Engineer: This site on acyl carrier protein from Halobacillus mixes oily side chains with charged and polar ones, mostly along helices. How does a binder cover the first kind without leaving the others stripped of water and short of partners?

The target is: MADVFDFDQFKSKKEMKKVTKENIVYEIFLSTVTYVQRHSVVYYDNPLEYITTDTSLYDLFKGDHTSFFTAFEELIQYWNIDIDLKETLPADQEFDRFSTIGDVCMFIERRVDGSNA

The starting minibinder, of 90 residues, is: SEEELREIERYKRELKRRIARFERNMTEEEREILEAFLEAVESGEDLEEAERRFMARLEGIPLNSQYINIGFAREFLALVRLERRVRAAA

Analyst: We can judge each binder substitution against the working design, the best one so far. All structures and outcomes here are predicted by computation, without experimental testing.

Engineer: What does p.Leu82Ala do in helix 4?

Analyst: Predicted affinity falls. Leu82 rests against target Ser12 and Met16, and alanine probably cannot cover that surface, though the variant has no reliable pose to confirm it.

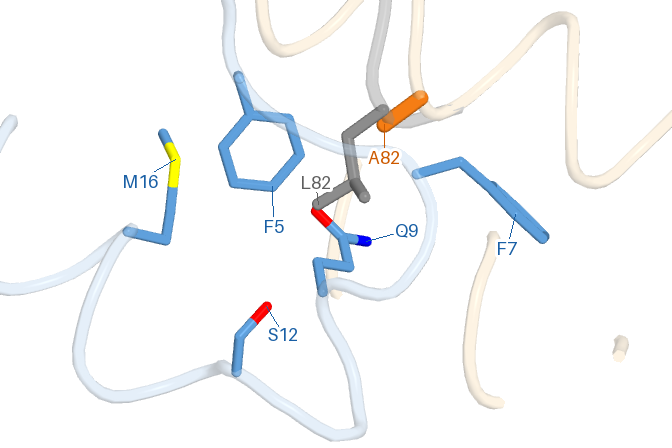
The p.Leu82Ala site, with the old side chain gray, the new one orange, and target residues including Ser12 and Met16 blue. Each close-up shows one of several predicted models, with close polar atoms joined by dashes; the discussion ignores those that don't recur across predictions.

Engineer: And p.Phe72Leu + p.Arg74Pro, in the same helix?

Analyst: The pair underperforms in silico. Phe72 only grazes target Glu27, and Arg74 has no consistent partner. The new contacts are uncertain, but proline may disrupt the helix.

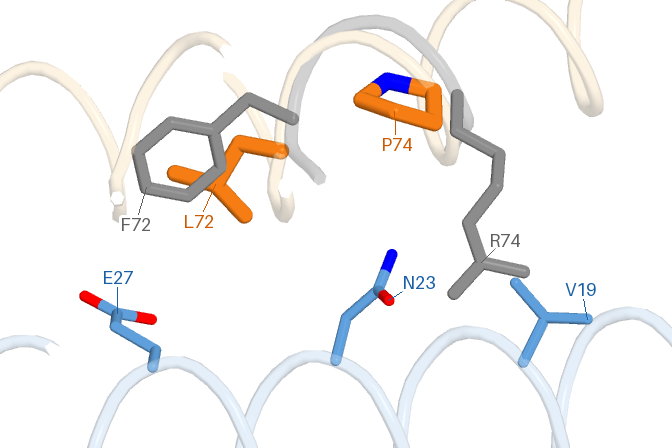
The p.Phe72Leu + p.Arg74Pro variant overlaid on the earlier pose, near target Val19, Asn23 and Glu27.

Engineer: What about p.Ile68Val, also in helix 4?

Analyst: It is predicted to be harmful. Ile68 touches target Leu30, and valine is one carbon smaller. That may cost contact in this setting, although the variant cannot be placed with confidence.

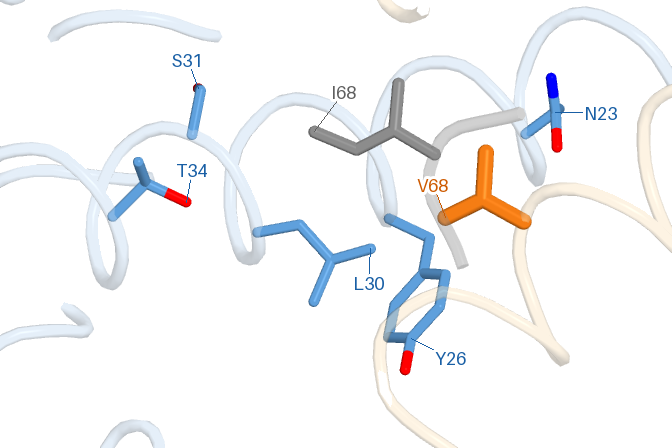
The p.Ile68Val site beside target Leu30, Ser31 and Thr34.

Engineer: Suppose it comes as p.Asn25Gly + p.Tyr67Phe + p.Ile68Val?

Analyst: Predicted affinity falls here too. Asn25 in helix 1 brushes target Tyr35, Arg38 and Tyr78, while binder Tyr67 meets target Leu48. Glycine could loosen its helix, but no dependable pose emerges and the effects cannot be separated.

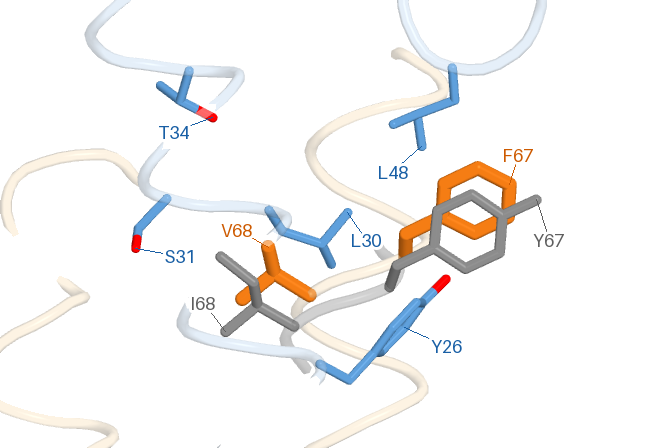
The p.Tyr67Phe + p.Ile68Val sites with target Leu30 and Leu48.

Engineer: How does p.Leu63Phe + p.Arg85Ala fare, at opposite ends of helix 4?

Analyst: It is predicted to destabilize the complex. Leu63 lies against target Asn46, whereas Arg85 has no lasting contact. A ring might fit that target loop poorly, but the new arrangement is unresolved.

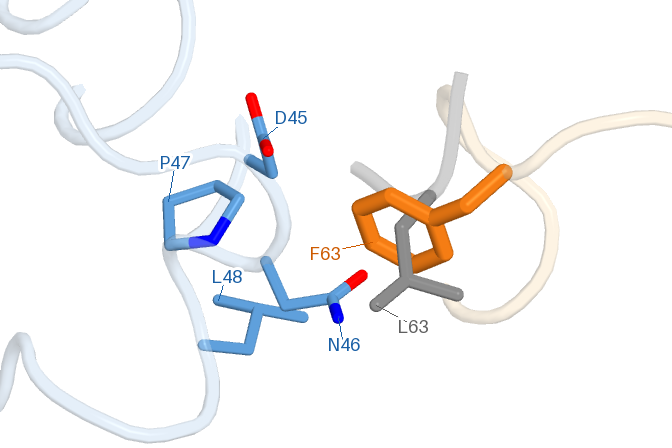
The p.Leu63Phe site by target Asp45, Asn46, Pro47 and Leu48.

Engineer: What happens with p.Arg18His in helix 1?

Analyst: It underperforms in silico. Arg18 touches target Ile24 and forms a salt bridge with target Glu27. Histidine's placement is unclear, but being shorter and mostly neutral, it is unlikely to keep that bridge.

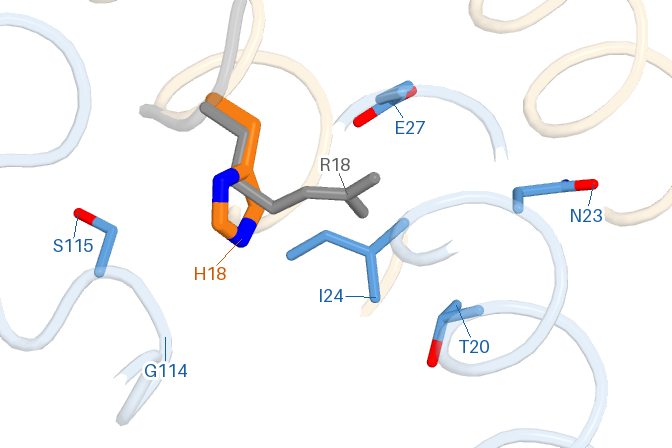
The p.Arg18His site with target Ile24 and Glu27.

Engineer: And p.Arg74Phe?

Analyst: Predicted affinity falls. Arg74 holds no steady contact and the variant lacks a trustworthy pose, so contacts do not explain this.

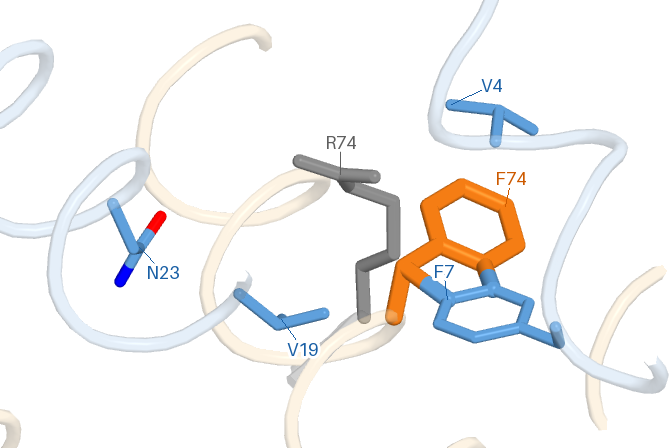
The p.Arg74Phe site near target Phe7, Val19 and Asn23.

Engineer: What comes of p.Glu4Gln + p.Phe72Met?

Analyst: This step is predicted to be harmful. Glu4, early in helix 1, leans on target Gln9, and binder Phe72 skims target Glu27. A charge and a ring disappear together, and without a clear pose either could be responsible.

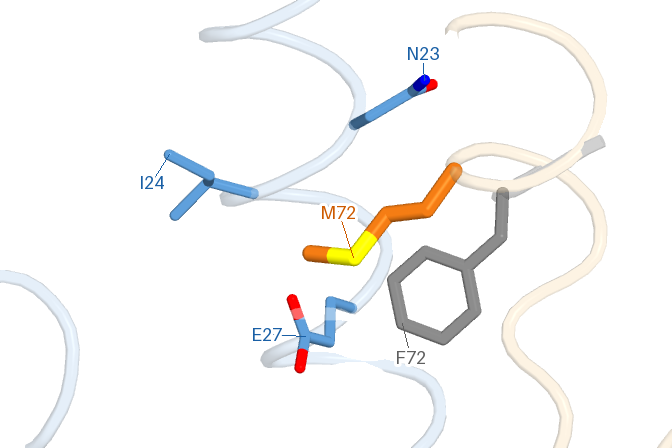
The p.Phe72Met site overlaid on the earlier pose, near target Asn23, Ile24 and Glu27.

Engineer: How about p.Tyr67Phe + p.Ile68Ala + p.Phe72Leu?

Analyst: It underperforms in silico, so the starting sequence remains the working design. Tyr67 and Ile68 meet target Leu48 and Leu30, respectively. Trimming this face of helix 4 may weaken hydrophobic packing, though the resulting contacts are unknown.

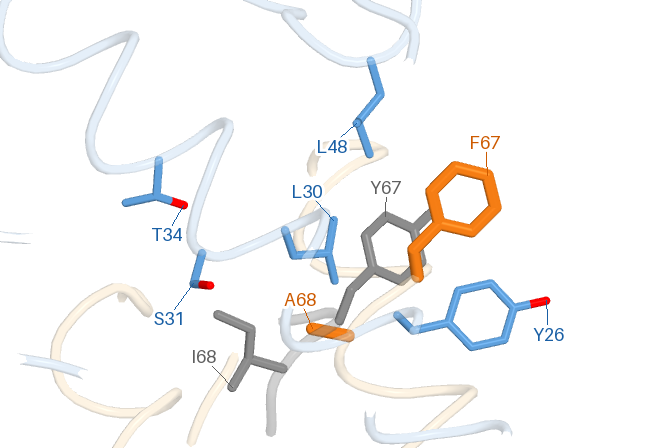
The p.Tyr67Phe + p.Ile68Ala sites with target Leu30 and Leu48.

Engineer: What does p.Ile68Phe + p.Glu75Tyr do along helix 4?

Analyst: Predicted affinity rises, and both enter the working design. Where Ile68 meets only target Leu30, Phe68 also reaches target Glu27, Ser31, Thr34 and Tyr78. Tyr75 gives up glutamate's hydrogen bonds to target Thr20 and Asn23 and lies across both, plus target Ile24.

The pose shifts. Binder Glu4 gains a hydrogen bond to target Ser12, and binder Ile8 and Tyr11 settle on target Met16 and Thr20, while binder Arg18 leaves target Ile24. Broader packing plausibly helps, but this step cannot apportion the credit.

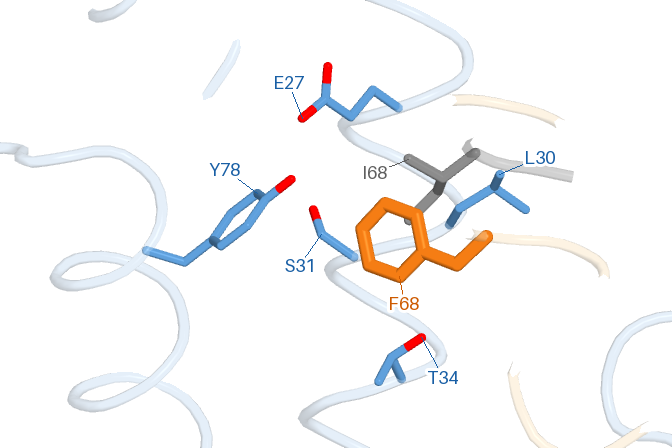
The p.Ile68Phe site among target Glu27, Leu30, Ser31, Thr34 and Tyr78.

Engineer: And p.Glu14His + p.Leu15Val + p.Phe72Leu on that background?

Analyst: Predicted affinity falls sharply. The original contacts are faint: Glu14 with target Asn116, Leu15 with target Glu27, and Phe72 with target Glu27 and Tyr78. With the variant's pose undetermined, they do not explain so large a loss.

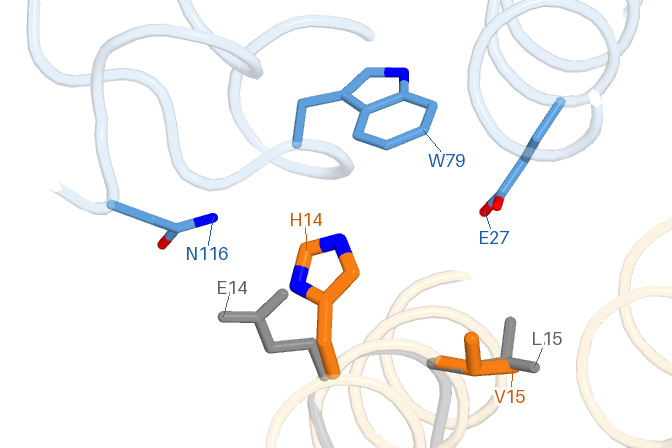
The p.Glu14His + p.Leu15Val sites overlaid on the earlier pose, near target Glu27, Trp79 and Asn116.

Engineer: What about p.Glu51Tyr in helix 3?

Analyst: It is predicted to be very harmful. Glu51 has no regular target partner, and no reliable pose appears for tyrosine. An effect on the binder's own fold is conceivable, but the contacts offer no explanation.

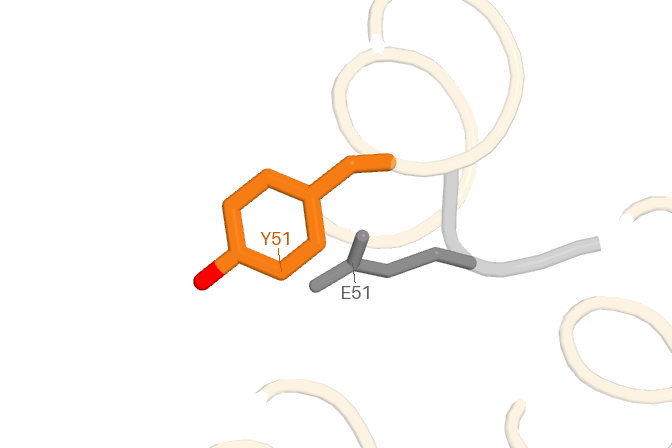
The p.Glu51Tyr site, with no target residue close enough to draw.

Engineer: How does the reversal p.Tyr75Glu fare?

Analyst: It underperforms in silico, so Tyr75 stays. Glutamate recovers the hydrogen bonds to target Thr20 and Asn23 and touches target Val19, but loses target Ile24. As the pose moves, binder Arg18 loses packing against target Glu27 and Trp79, and binder Arg21 loses its hydrogen bond to the backbone of target Tyr78. This isolates a benefit of tyrosine, whose ring may favor a pose that also seats helix 1.

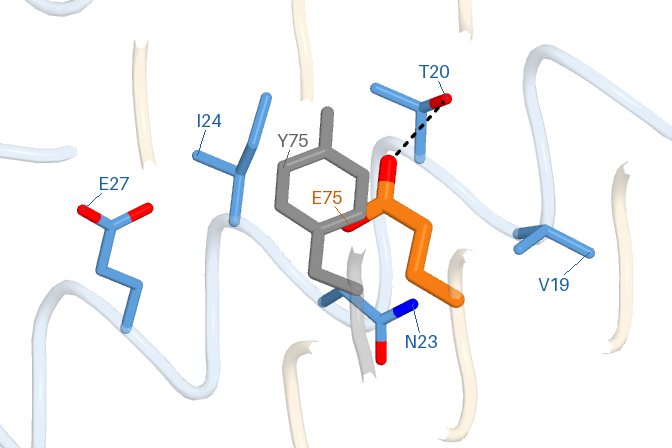
The p.Tyr75Glu site with target Val19, Thr20, Asn23 and Ile24.

Engineer: What follows from p.Glu14Arg + p.Gln66Arg + p.Phe68Val?

Analyst: The set is predicted to stabilize the complex and is carried forward. Val68 keeps only target Leu30, while binder Phe72 now presses against target Glu27. Position 14 trades a glancing contact with target Asn116 for one with target Ala117, and position 66 has no steady partner before or after. Added positive charge may suit this acidic target, but no substitution is isolated. Valine at 68, predicted to be harmful earlier, is at least accommodated in this company.

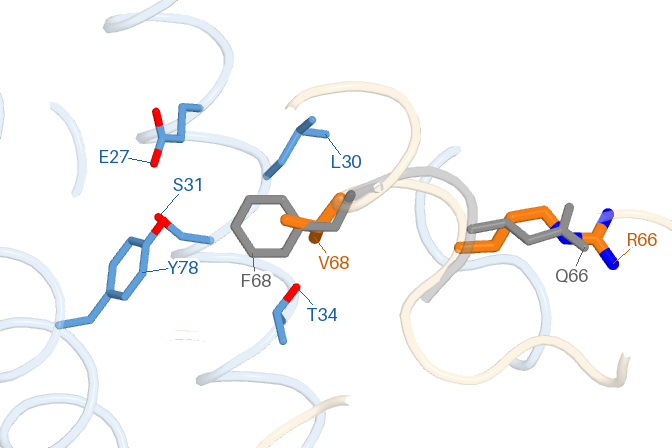
The p.Gln66Arg + p.Phe68Val sites with target Glu27, Leu30 and Thr34.

Engineer: And p.Tyr67Leu?

Analyst: It outperforms the working design in silico and is kept. Leu67 retains tyrosine's contact with target Leu48 and adds target Leu30 and Val33, suggesting that a branched aliphatic side chain fits this oily patch better. Binder Val68 gains target Ser31 and Thr34, and binder Arg14 gains target Ser115. Binder Arg24 loses both a salt bridge to target Glu74 and a like-charge encounter with target Arg38, while binder Asn25 loses packing against target Tyr35.

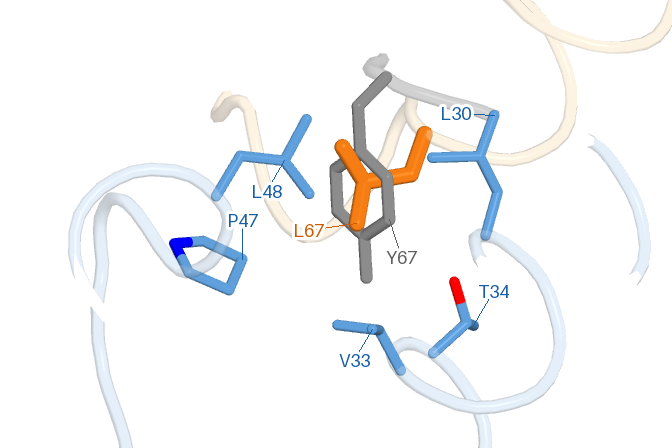
The p.Tyr67Leu site among target Leu30, Val33 and Leu48.

Engineer: What does p.Arg18Trp do?

Analyst: It is predicted to destabilize the complex severely. Arg18 now lies along target Glu27, Tyr78, Trp79 and Ala117, forming a salt bridge with that glutamate and a hydrogen bond with the alanine's backbone. Tryptophan yields no credible pose. Like histidine, it probably cannot replace a positive charge on a long, flexible arm.

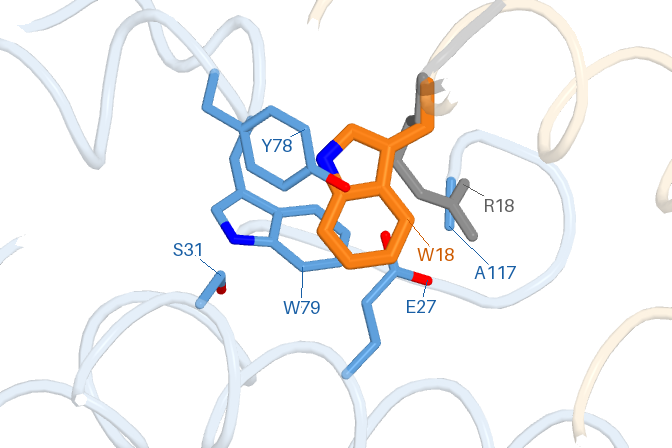
The p.Arg18Trp variant overlaid on the earlier pose, near target Glu27, Tyr78, Trp79 and Ala117.

Engineer: How about p.Tyr75Glu + p.Phe76Gln + p.Leu82Ala?

Analyst: Predicted affinity falls steeply. Glu75 hydrogen-bonds to target Thr20 and Asn23 but loses target Ile24. Leu82 covers target Glu15, Met16 and Val19, whereas alanine merely brushes target Ser12. Position 76 has no stable contact either way.

The binder shifts, gaining contacts that include a salt bridge from its Glu7 to target Lys13, and losing others, including its Arg18 packing against target Glu27. The substitutions at 75 and 82 each underperform alone in earlier steps, so both probably contribute.

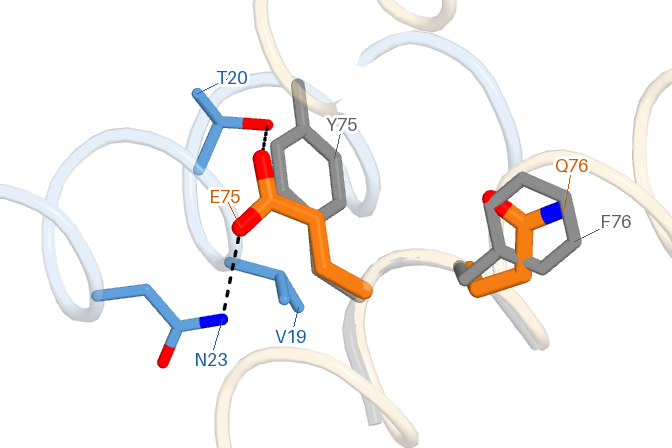
The p.Tyr75Glu + p.Phe76Gln sites, with the old binder overlaid on the new pose, near target Val19, Thr20 and Asn23.

Engineer: Which design is best overall?

Analyst: The one carrying p.Glu14Arg + p.Gln66Arg + p.Tyr67Leu + p.Ile68Val + p.Glu75Tyr. It far outperforms the start in silico, and its interface is predicted with confidence.

Its sequence is: SEEELREIERYKRRLKRRIARFERNMTEEEREILEAFLEAVESGEDLEEAERRFMARLEGIPLNSRLVNIGFARYFLALVRLERRVRAAA

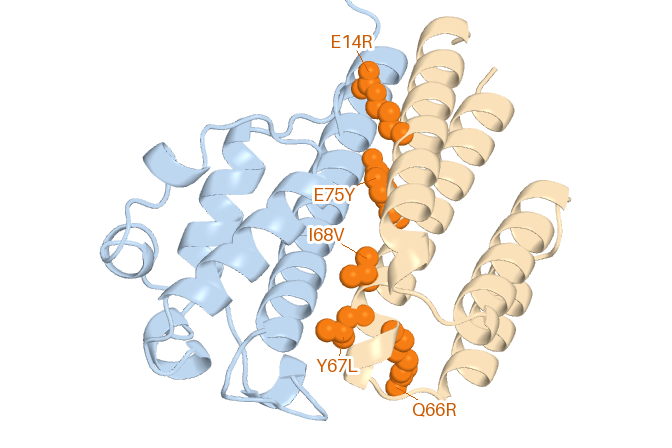
The whole final complex, with the target pale blue, the binder pale orange, and side chains that differ from the start as orange spheres.

Engineer: So what does this target want from a binder?

Analyst: The predictions favor packing from helix 4: Leu67 in the patch of target Leu30, Val33 and Leu48, an aromatic Tyr75 across target Thr20, Asn23 and Ile24, and a sizeable nonpolar Leu82 over target Met16 and Val19. Binder position 68 accommodates valine or phenylalanine, depending on its company.

On helix 1, they favor Arg18 paired with target Glu27. Binder Ile8 and Tyr11 cover target Met16, and binder Arg21 and Phe22 engage target Tyr78, though no step varies them.

They disfavor histidine or tryptophan at binder position 18, glutamate at 75 and alanine at 82. They also caution against treating residues without target contacts as free to change, given the aromatic substitutions at binder positions 51 and 74.